Side-chain changes in an antibody Fv directed at a DUF1858 protein

The target is a DUF1858 domain-containing protein from Katanobacteria.

Target sequence: MKKKPFVKITKDVNLADLVFKYPDVAEVLLDYGLHCVSCIASGFDTLGIGAKMHGMSDSEIDEMMGRVNEFIEYGE

Starting Fv, with each chain numbered sequentially and its residues prefixed H: (heavy) or L: (light) to distinguish them from the target's: VH: EVQLVESGGDLVKPGGSLKLSCAASGFTSDYDLMSWVRQTPDKRLEWVATIDDSGSSTYYPDTVKGRFTISRDNAKNTLYLQMSSLKSEDTAMYYCTRLGDSDDVSILAIEYWGQGTSVTVSS VL: NIMMTQSPSSLAVSAGEKVTMNCKSSQSLLNDYRGKYVLAWYQQKPGQSPKLLIYWASTRYSGVPDRFTGSGSGTDFTLTISSVQTEDLAVYYCHQMASFPSSTFGGGTKLEIK

A model of the two together, with the target as the first chain:
């Protein structure tokens, strides 16, 4: 498959779409206690809402988003 | 100073429609979840709707789903609740609310409450 | 969703007395990330909007007097007022946000001062 230009992921990304497009991101989210299947089953629409409702502070969400984007840019 | 000021409450007949507004000011956070919570005449509190900071994600309990629409205009710092197919059980004081916001501490509770706006649904 | 039951529905005490009121949830309110319970207490004085007293089951909100103490775990939670003041006349509500988007309040405990 031809690689598309990387577009930075924001907290407003749809959680199901993120995990579908980048399945291995689930490991990064797990480091923050986010179990993607449980979050999707619980009805969280975006990564940001899921993180917030898991009790993450705004600064923790920013840190997580940095790690997610780093993983997507440099990982497979 | 943080302020939430609701308006638009009125007396309406069953089956009618009404749009509530909430003017928000004094907030500095980018990660706000805003909600409407109502208090019925028997003093029970009931969650009605939630919207995220971008306005793209909305949530409702089954009791109002399909009849109420929450929205926001971030350029005006205003939250809305469009109510339709109103029933007598929708009679309540409607509060505009916001979760606590902090870079260092998550508060999963309603830190900010407006004064409320009264909706009466009666023949 | 999570049901919240408060008891008693009302009580009356003299100023200076200790008051305990209870809140029970139909399932655990544990937040795995914080290791704390997503349970809040609000105070609503006559003619006013609710105000946050306690969050995370036991953390006192800024400006709340030391006489207010939240405690409990799992499904059983308690608000205690160690020495009731006349200005504590209010209805007290517990509230859970442990299972988003579910947001459920207890029925309230009305506190009257003799």
């Amino acid at each position: 498959m031809k690689k598309k230009p990387f577009v930075k992921i924001t907290k407003d990304v749809n959680l199901a779409d993120l995990v579908f497009k980048y399945p291995d991101v689930a490991e990064v989210l797990l480091d923050y206690g986010l179990h993607c299947v449980s979050c999707i089953a619980s009805g969280f629409d975006t990564l940001g809402i899921g993180a917030k409702m898991h009790g993450m502070s705004d600064s923790e969400i920013d840190e997580m988003m940095g790690r997610v984007n780093e993983f997507i840019e440099y990982g497979e | 100073e943080v302020q939430l000021v609701e308006s638009g409450g009125d007396l309406v007949k069953p089956g009618g429609s009404l749009k509530l507004s909430c003017a928000a000011s004094g907030f500095t956070s980018d990660y706000d979840l805003m909600s409407w919570v109502r208090q019925t005449p028997d003093k029970r509190l009931e969650w009605v709707a939630t919207i995220d900071d971008s306005g793209s994600s909305t949530y409702y309990p089954d009791t109002v789903k399909g009849r109420f629409t929450i929205s926001r205009d971030n350029a005006k710092n205003t939250l809305y609740l469009q109510m339709s197919s109103l029933k007598s059980e929708d009679t309540a004081m409607y509060y505009c609310t916001r979760l606590g916001d902090s870079d260092d501490v998550s508060i999963l509770a309603i830190e900010y409450w407006g004064q409320g706006t009264s909706v009466t649904v009666s023949s | 969703n999570i049901m919240m039951t408060q008891s008693p529905s009302s009580l009356a005490v003299s100023a200076g007395e200790k008051v305990t009121m209870n809140c029970k949830s139909s399932q655990s309110l544990l937040n795995d990330y914080r290791g704390k319970y997503v349970l809040a207490w609000y105070q609503q004085k006559p003619g006013q909007s609710p105000k946050l007293l306690i969050y995370w089951a036991s953390t006192r909100y800024s400006g709340v007097p030391d006489r207010f103490t939240g405690s409990g775990s799992g499904t059983d939670f308690t608000l205690t007022i160690s020495s009731v003041q006349t200005e504590d006349l209010a209805v007290y509500y517990c509230h859970q946000m442990a299972s988003f988007p579910s947001s459920t309040f207890g029925g309230g405990t009305k506190l009257e001062i003799k």

All structures and binding effects described here are computed estimates, and experiments would be needed to confirm them.

1. The first step combines H:Ser106His in CDR-H3 with L:Trp56Tyr in CDR-L2, where both original residues rest against the target's Gly55. Predicted affinity falls, and the starting design remains the parent. The histidine spreads over Gly55, Met56 and Ser57, but the tyrosine only grazes Gly55, and H:Asp103 loses a backbone hydrogen bond to Ser59. These losses may outweigh the added contact, although neither change is tested alone.

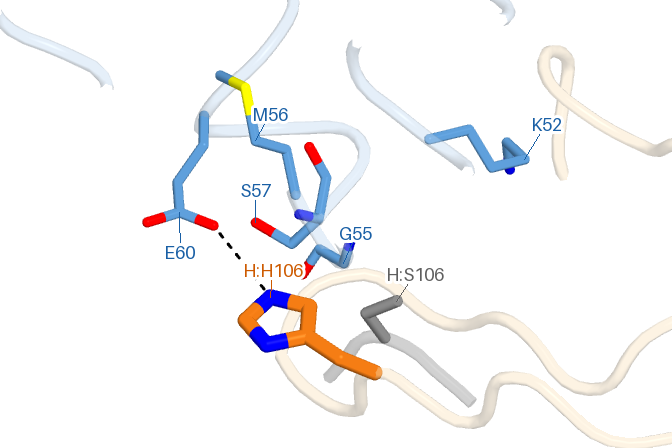
H:Ser106His, with the old side chain in gray, the new one in orange and target residues including Gly55, Met56 and Ser57 in blue. Throughout, dashed lines are the polar contacts of just the one model drawn; only those that persist from model to model count as bonds in the text.

2. In CDR-H2, H:Tyr59Leu replaces a tyrosine that hydrogen-bonds to Asp45 and lies against Asp45 and Ile49. Predicted affinity is essentially unchanged, so the parent stays. The leucine makes no lasting contact with the target, while H:Leu33 now meets Ile49, which may compensate.

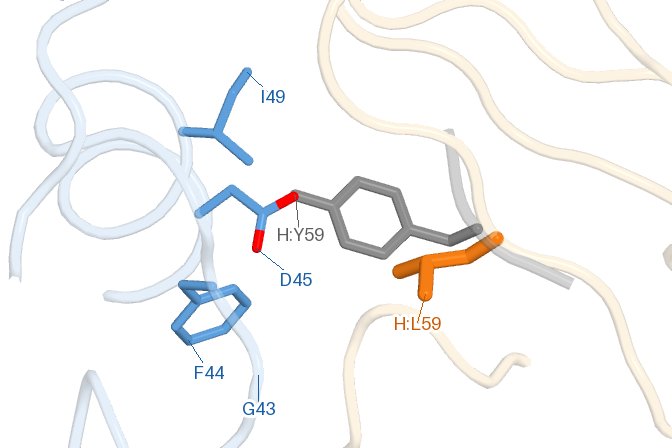
H:Tyr59Leu beside the target's Phe44, Asp45 and Ile49.

3. H:Asp104Gln alters a CDR-H3 residue that just brushes Ser57, and L:Phe100Tyr adds a hydroxyl to the CDR-L3 ring covering Phe44, Ile49 and Met53. There is no clear predicted gain or loss, and neither change is kept. The glutamine hydrogen-bonds to Ser59 and its loop gains bonds to the target backbone, whereas the tyrosine loses Phe44. Polar gains and hydrophobic losses possibly cancel.

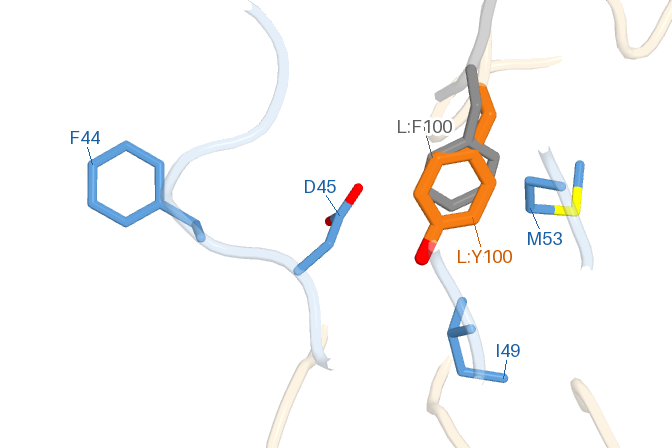
L:Phe100Tyr with the target's Phe44, Ile49 and Met53.

4. H:Asp103Tyr replaces a CDR-H3 aspartate that makes backbone hydrogen bonds with Ser57 and Ser59 and sits near the like-charged Asp58. Predicted affinity rises, and this variant becomes the parent. The tyrosine pairs its backbone with those of Asp58 and Ser59, lies along their helix and hydrogen-bonds to Asp62. Nearby, H:Asp104 bonds to Ser59 and H:Ser106 to the Gly55 backbone. Removing a negative charge from this acidic surface probably helps, and the ring's contacts may contribute.

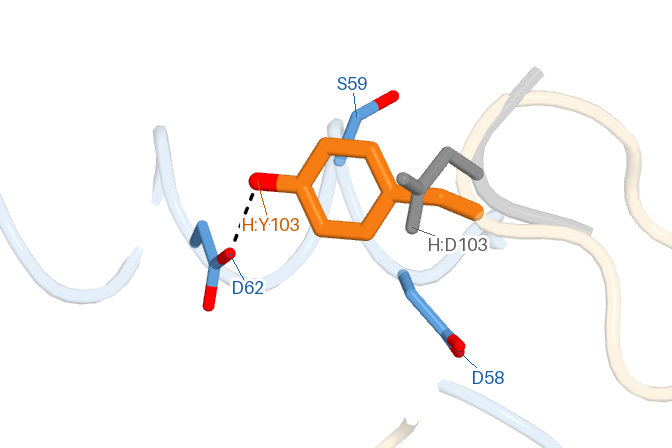
H:Asp103Tyr beside the target's Asp58, Ser59 and Asp62.

5. H:Leu108Tyr puts an aromatic ring where a CDR-H3 leucine contacts Met53. The result is a predicted loss, and the leucine is retained. The tyrosine touches Met53 and Gly55 and bonds to the Met53 backbone, while H:Ser57 loses contact with Asp45. These contacts do not readily explain the decline, though the larger side chain may disturb the fit.

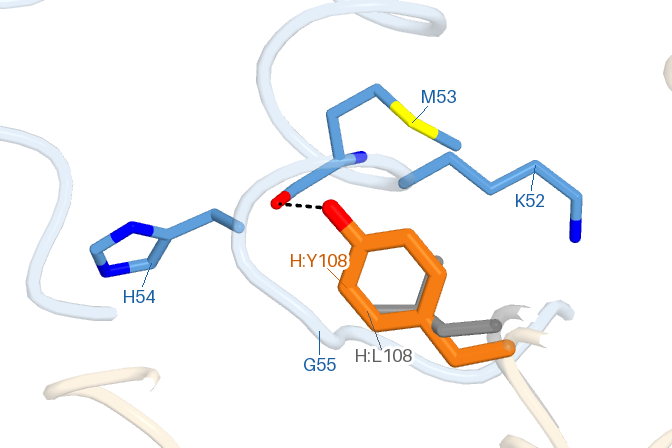
H:Leu108Tyr near the target's Met53, His54 and Gly55.

6. This step joins H:Asp53Trp and H:Ser54Arg in CDR-H2 with L:Arg34Leu in CDR-L1 and L:Trp56Asn. In the parent, H:Asp53 forms a salt bridge with Lys11 close to Asp12, which H:Ser54 skims. L:Arg34 bonds to the Gly55 backbone and pairs with Glu60, and L:Trp56 has no persistent contact. Predicted affinity falls sharply, and the set is discarded. The variant cannot be placed reliably on the target, so its contacts are unknown. Removing the charged partners of Lys11 and Glu60 is a plausible cause.

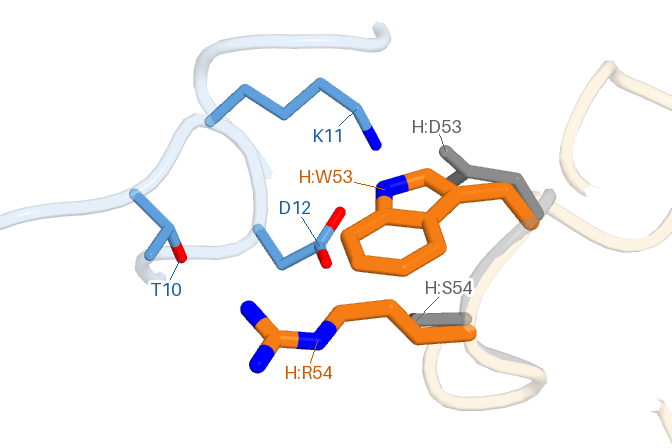
H:Asp53Trp and H:Ser54Arg, overlaid on the parent's pose near the target's Thr10, Lys11 and Asp12.

7. L:Arg34Tyr alone replaces the arginine that engages Glu60 and the Gly55 backbone. Predicted affinity decreases, leaving the parent in place. The tyrosine preserves the backbone bond and leans on Gly55, but it offers Glu60 a neutral hydrogen bond in place of a salt bridge. This suggests that a positive charge is valuable near Glu60.

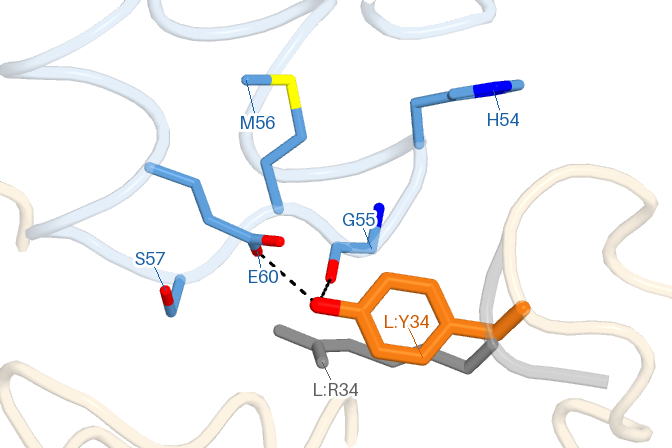
L:Arg34Tyr with the target's Gly55 and Glu60.

8. H:Tyr31Asn in CDR-H1 is made with H:Ser54Lys, H:Tyr103His and L:Trp56Ala. H:Tyr31 lies against Lys11, Asp58, Ile61 and Asp62, and both tyrosines hydrogen-bond to Asp62; the serine and tryptophan make little contact. A large predicted loss follows, and nothing is carried forward. The asparagine still reaches Lys11 and Asp58 but leaves Ile61 and Asp62, and the histidine holds only a backbone bond to Ser59. Lost aromatic cover of the helix likely outweighs the lysine's new salt bridge with Asp12, though no single change can be blamed.

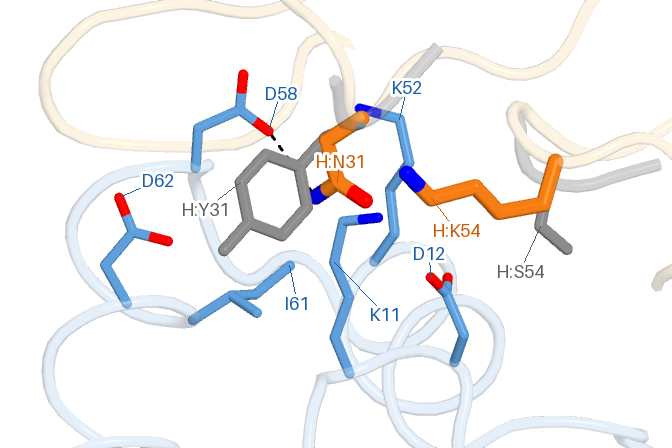
H:Tyr31Asn and H:Ser54Lys among the target's Lys11, Asp12, Asp58, Ile61 and Asp62.

9. H:Leu99Asp in CDR-H3 accompanies L:Tyr33Arg in CDR-L1. The leucine touches Lys52, while the tyrosine contacts Tyr32 and the stretch from His54 to Met56 and hydrogen-bonds to Glu60. Predicted affinity increases, and both changes enter the parent. The aspartate forms a salt bridge with Lys52. The arginine forms another with Glu60, bonds to the Tyr32 backbone and stays against His54 and Met56. Charge complementarity is the likely reason, although the share of each change is unknown.

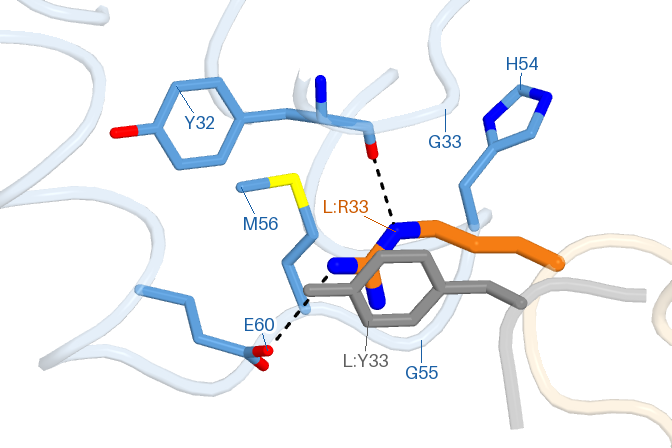
L:Tyr33Arg with the target's Tyr32, His54, Met56 and Glu60.

10. The heavy chain receives H:Asp30Gln, H:Asp52Asn, H:Thr58Ile and H:Ser106Asn. H:Asp30 in CDR-H1 and H:Thr58 in CDR-H2 have no stable contacts, H:Asp52 touches Ile49 close to Asp12, and H:Ser106 bonds to the Gly55 backbone. Together they give a predicted gain and form the new parent. H:Asn106 hydrogen-bonds to the backbones of Lys52 and Met56. H:Asn52 makes only faint contact, but H:Ser54 and H:Ser56 now bond to Asp12. Both backbone recognition and reduced repulsion near Asp12 may contribute.

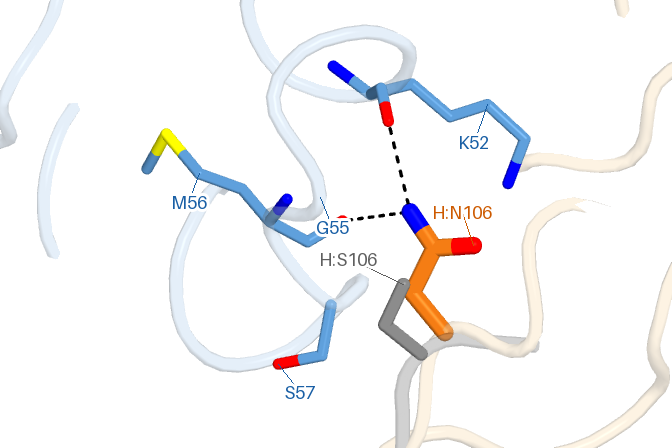
H:Ser106Asn beside the target's Lys52, Gly55 and Met56.

11. H:Tyr59Arg and H:Tyr103His replace, respectively, the tyrosine bonded to Asp45 and the one lying along Asp58, Ser59 and Asp62. Predicted affinity holds about level, and the parent is kept. The arginine forms a salt bridge with Asp45, while the histidine retains the backbone pairing but loses the packing and the bond to Asp62. The effects may offset each other, or the tyrosine ring at H:103 may matter less than its backbone bonds and lack of negative charge.

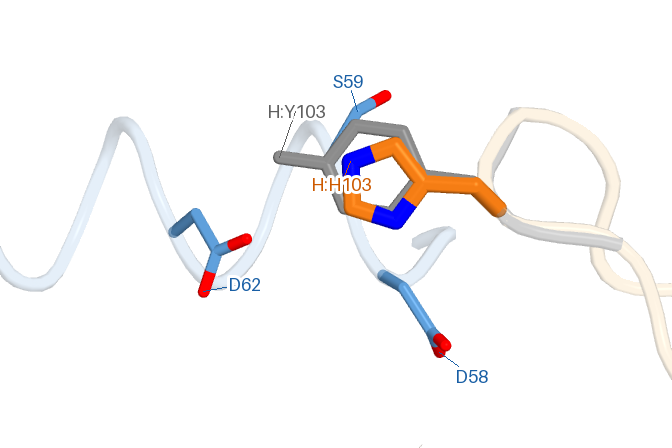
H:Tyr103His near the target's Asp58, Ser59 and Asp62.

12. L:Asp32Ser removes a charge from a CDR-L1 position with no sustained target contact. Predicted affinity scarcely moves, and the aspartate stays. The serine is equally unengaged, which probably explains the indifference.

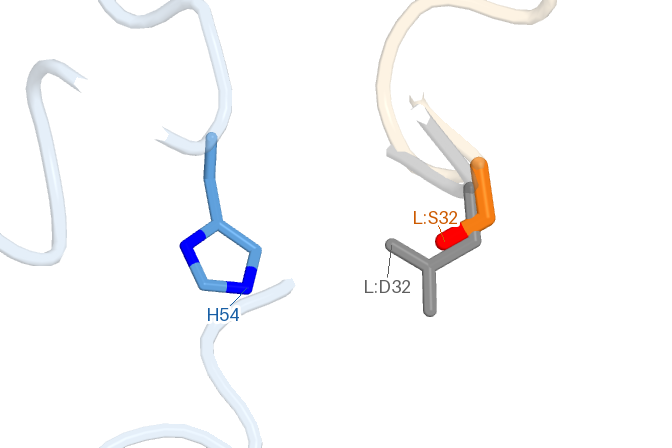
L:Asp32Ser, shown with the target's His54.

13. H:Ser57Ala removes the hydroxyl from a CDR-H2 serine that hydrogen-bonds to Asp45 and Thr46 and touches Ile49. With predicted affinity about the same, the change is not adopted. The alanine keeps only the Ile49 contact. The lost bonds seem to add little, perhaps because water serves these groups equally well.

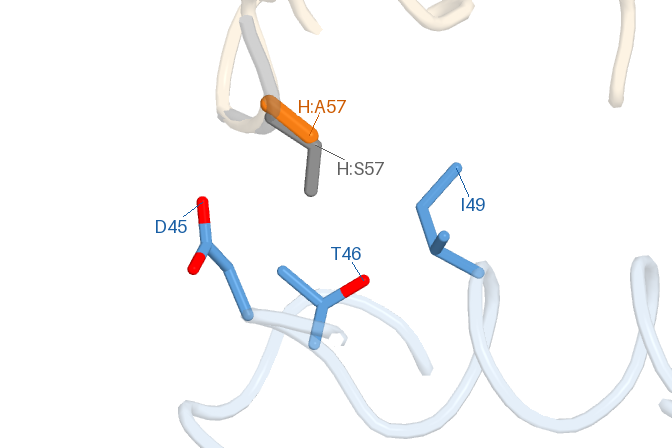
H:Ser57Ala beside the target's Asp45, Thr46 and Ile49.

14. H:Asp53Gln, H:Ser57Trp, H:Tyr103Thr and L:Asn31His come together. The heavy-chain residues engage Lys11, the Asp45 region and the Asp58 helix, respectively, and L:Asn31 in CDR-L1 contacts His54 and the Met53 backbone. Predicted affinity decreases steeply, so the parent stands. The histidine preserves the asparagine's contacts, and the tryptophan lies against Asp45 and Ile49. However, the glutamine loses the Lys11 salt bridge, and the threonine keeps only backbone bonding to Ser59. These losses are plausible causes, but the tryptophan's bulk cannot be excluded.

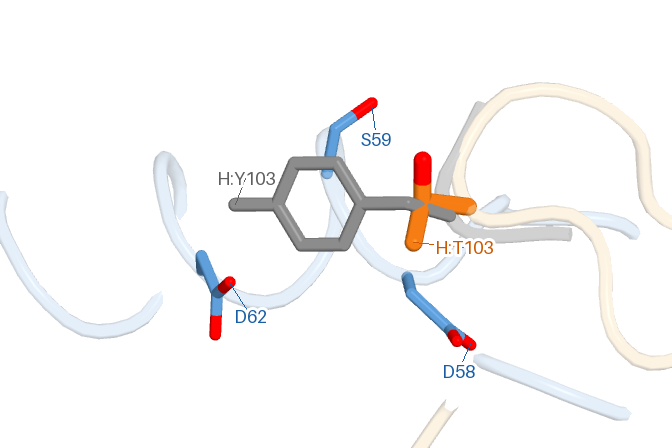
H:Tyr103Thr with the target's Asp58, Ser59 and Asp62.

15. H:Asn52Glu and H:Ser57Gln are combined with H:Asp99Tyr and H:Asn106Leu. Beforehand, H:Asn52 hardly meets the target, H:Ser57 bonds to Asp45 and Thr46, H:Asp99 pairs with Lys52, and H:Asn106 bonds to the Lys52 and Met56 backbones. The outcome is a predicted loss, and the changes are dropped. The glutamate returns negative charge to the vicinity of Asp12, the tyrosine finds no stable partner, and the glutamine and leucine make contact without hydrogen bonds. Poorer charge matching and lost backbone bonds may both be responsible.

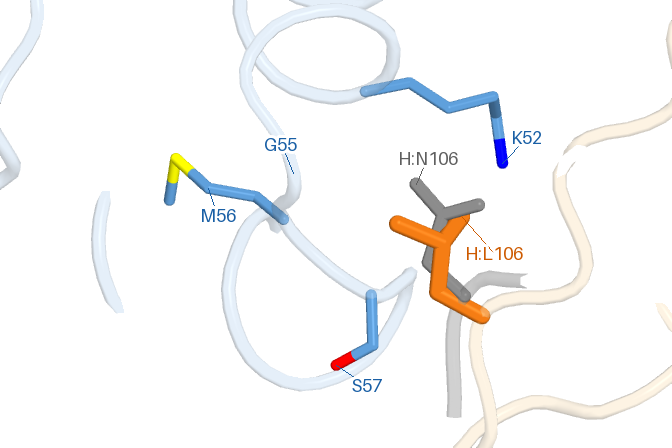
H:Asn106Leu near the target's Lys52, Gly55, Met56 and Ser57.

16. L:Asp32Thr places a branched polar residue where the aspartate has no regular contact with the target. No appreciable difference in predicted affinity results, and the parent is retained. Like serine, threonine stays unengaged here. H:Ser57 loses its bond to Thr46, again suggesting that this bond is dispensable.

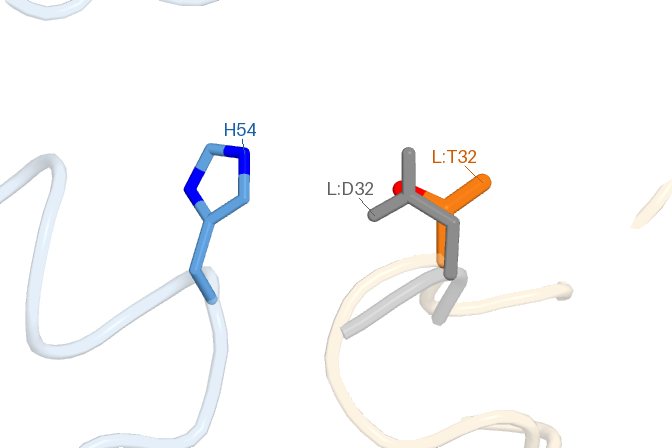
L:Asp32Thr, shown with the target's His54.

17. H:Asp104Pro replaces the aspartate bonded to Ser59, and L:Phe100Leu replaces the ring spanning Phe44, Ile49 and Met53. Predicted affinity falls, and neither change is kept. The proline only brushes Ser57, neighbouring H:Tyr103 loses its backbone pairing with Asp58 and Ser59, and the leucine reaches Met53 alone. Proline may distort the loop while leucine underfills the hydrophobic patch, but these effects are not separated.

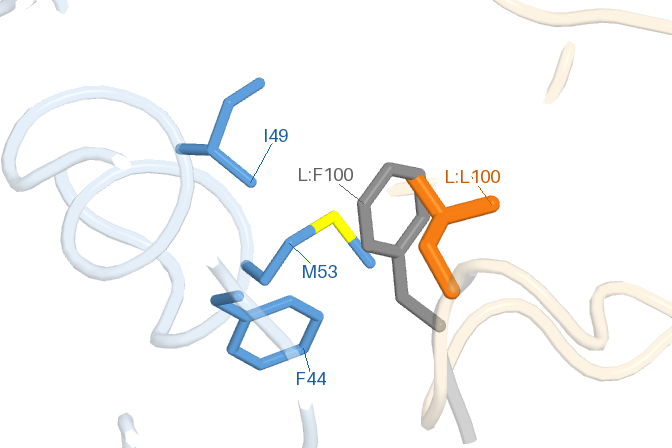
L:Phe100Leu with the target's Phe44, Ile49 and Met53.

The best design overall is the parent formed in step 10, which has a confidently modelled interface and a large predicted gain over the start. It carries H:Asp30Gln, H:Asp52Asn, H:Thr58Ile, H:Leu99Asp, H:Asp103Tyr, H:Ser106Asn and L:Tyr33Arg.

Final sequence: VH: EVQLVESGGDLVKPGGSLKLSCAASGFTSQYDLMSWVRQTPDKRLEWVATINDSGSSIYYPDTVKGRFTISRDNAKNTLYLQMSSLKSEDTAMYYCTRDGDSYDVNILAIEYWGQGTSVTVSS VL: NIMMTQSPSSLAVSAGEKVTMNCKSSQSLLNDRRGKYVLAWYQQKPGQSPKLLIYWASTRYSGVPDRFTGSGSGTDFTLTISSVQTEDLAVYYCHQMASFPSSTFGGGTKLEIK

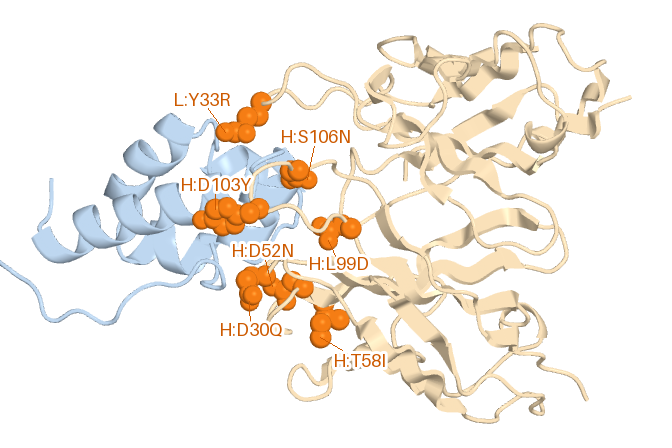
The final complex, with the target in pale blue, the binder in pale orange and side chains that differ from the start as orange spheres.

The predictions favor a binder that matches this target's charges locally: acidic residues at H:53 and H:99 for Lys11 and Lys52, arginines at L:33 and L:34 in the loop facing Glu60, and neutral polar residues at H:52, H:54 and H:56 around Asp12. They also favor tyrosines at H:31 and H:103 along the helix from Asp58 to Asp62, and an amide at H:106 that can bond to the target backbone. Phenylalanine at L:100 suits the patch of Phe44, Ile49 and Met53, with leucine at H:108 beside Met53. Of these preferences, only those at H:103, H:108 and L:34 rest on single changes; the others are inferred from combinations and modelled contacts.

The predictions argue against negative charge at H:103 and tyrosine at H:108 or L:34. More tentatively, they disfavor an acid at H:52, proline at H:104, and small side chains in place of the rings at H:31, H:103 and L:100. L:32, H:57 and H:59 each tolerate the single changes tried, with little effect on predicted affinity.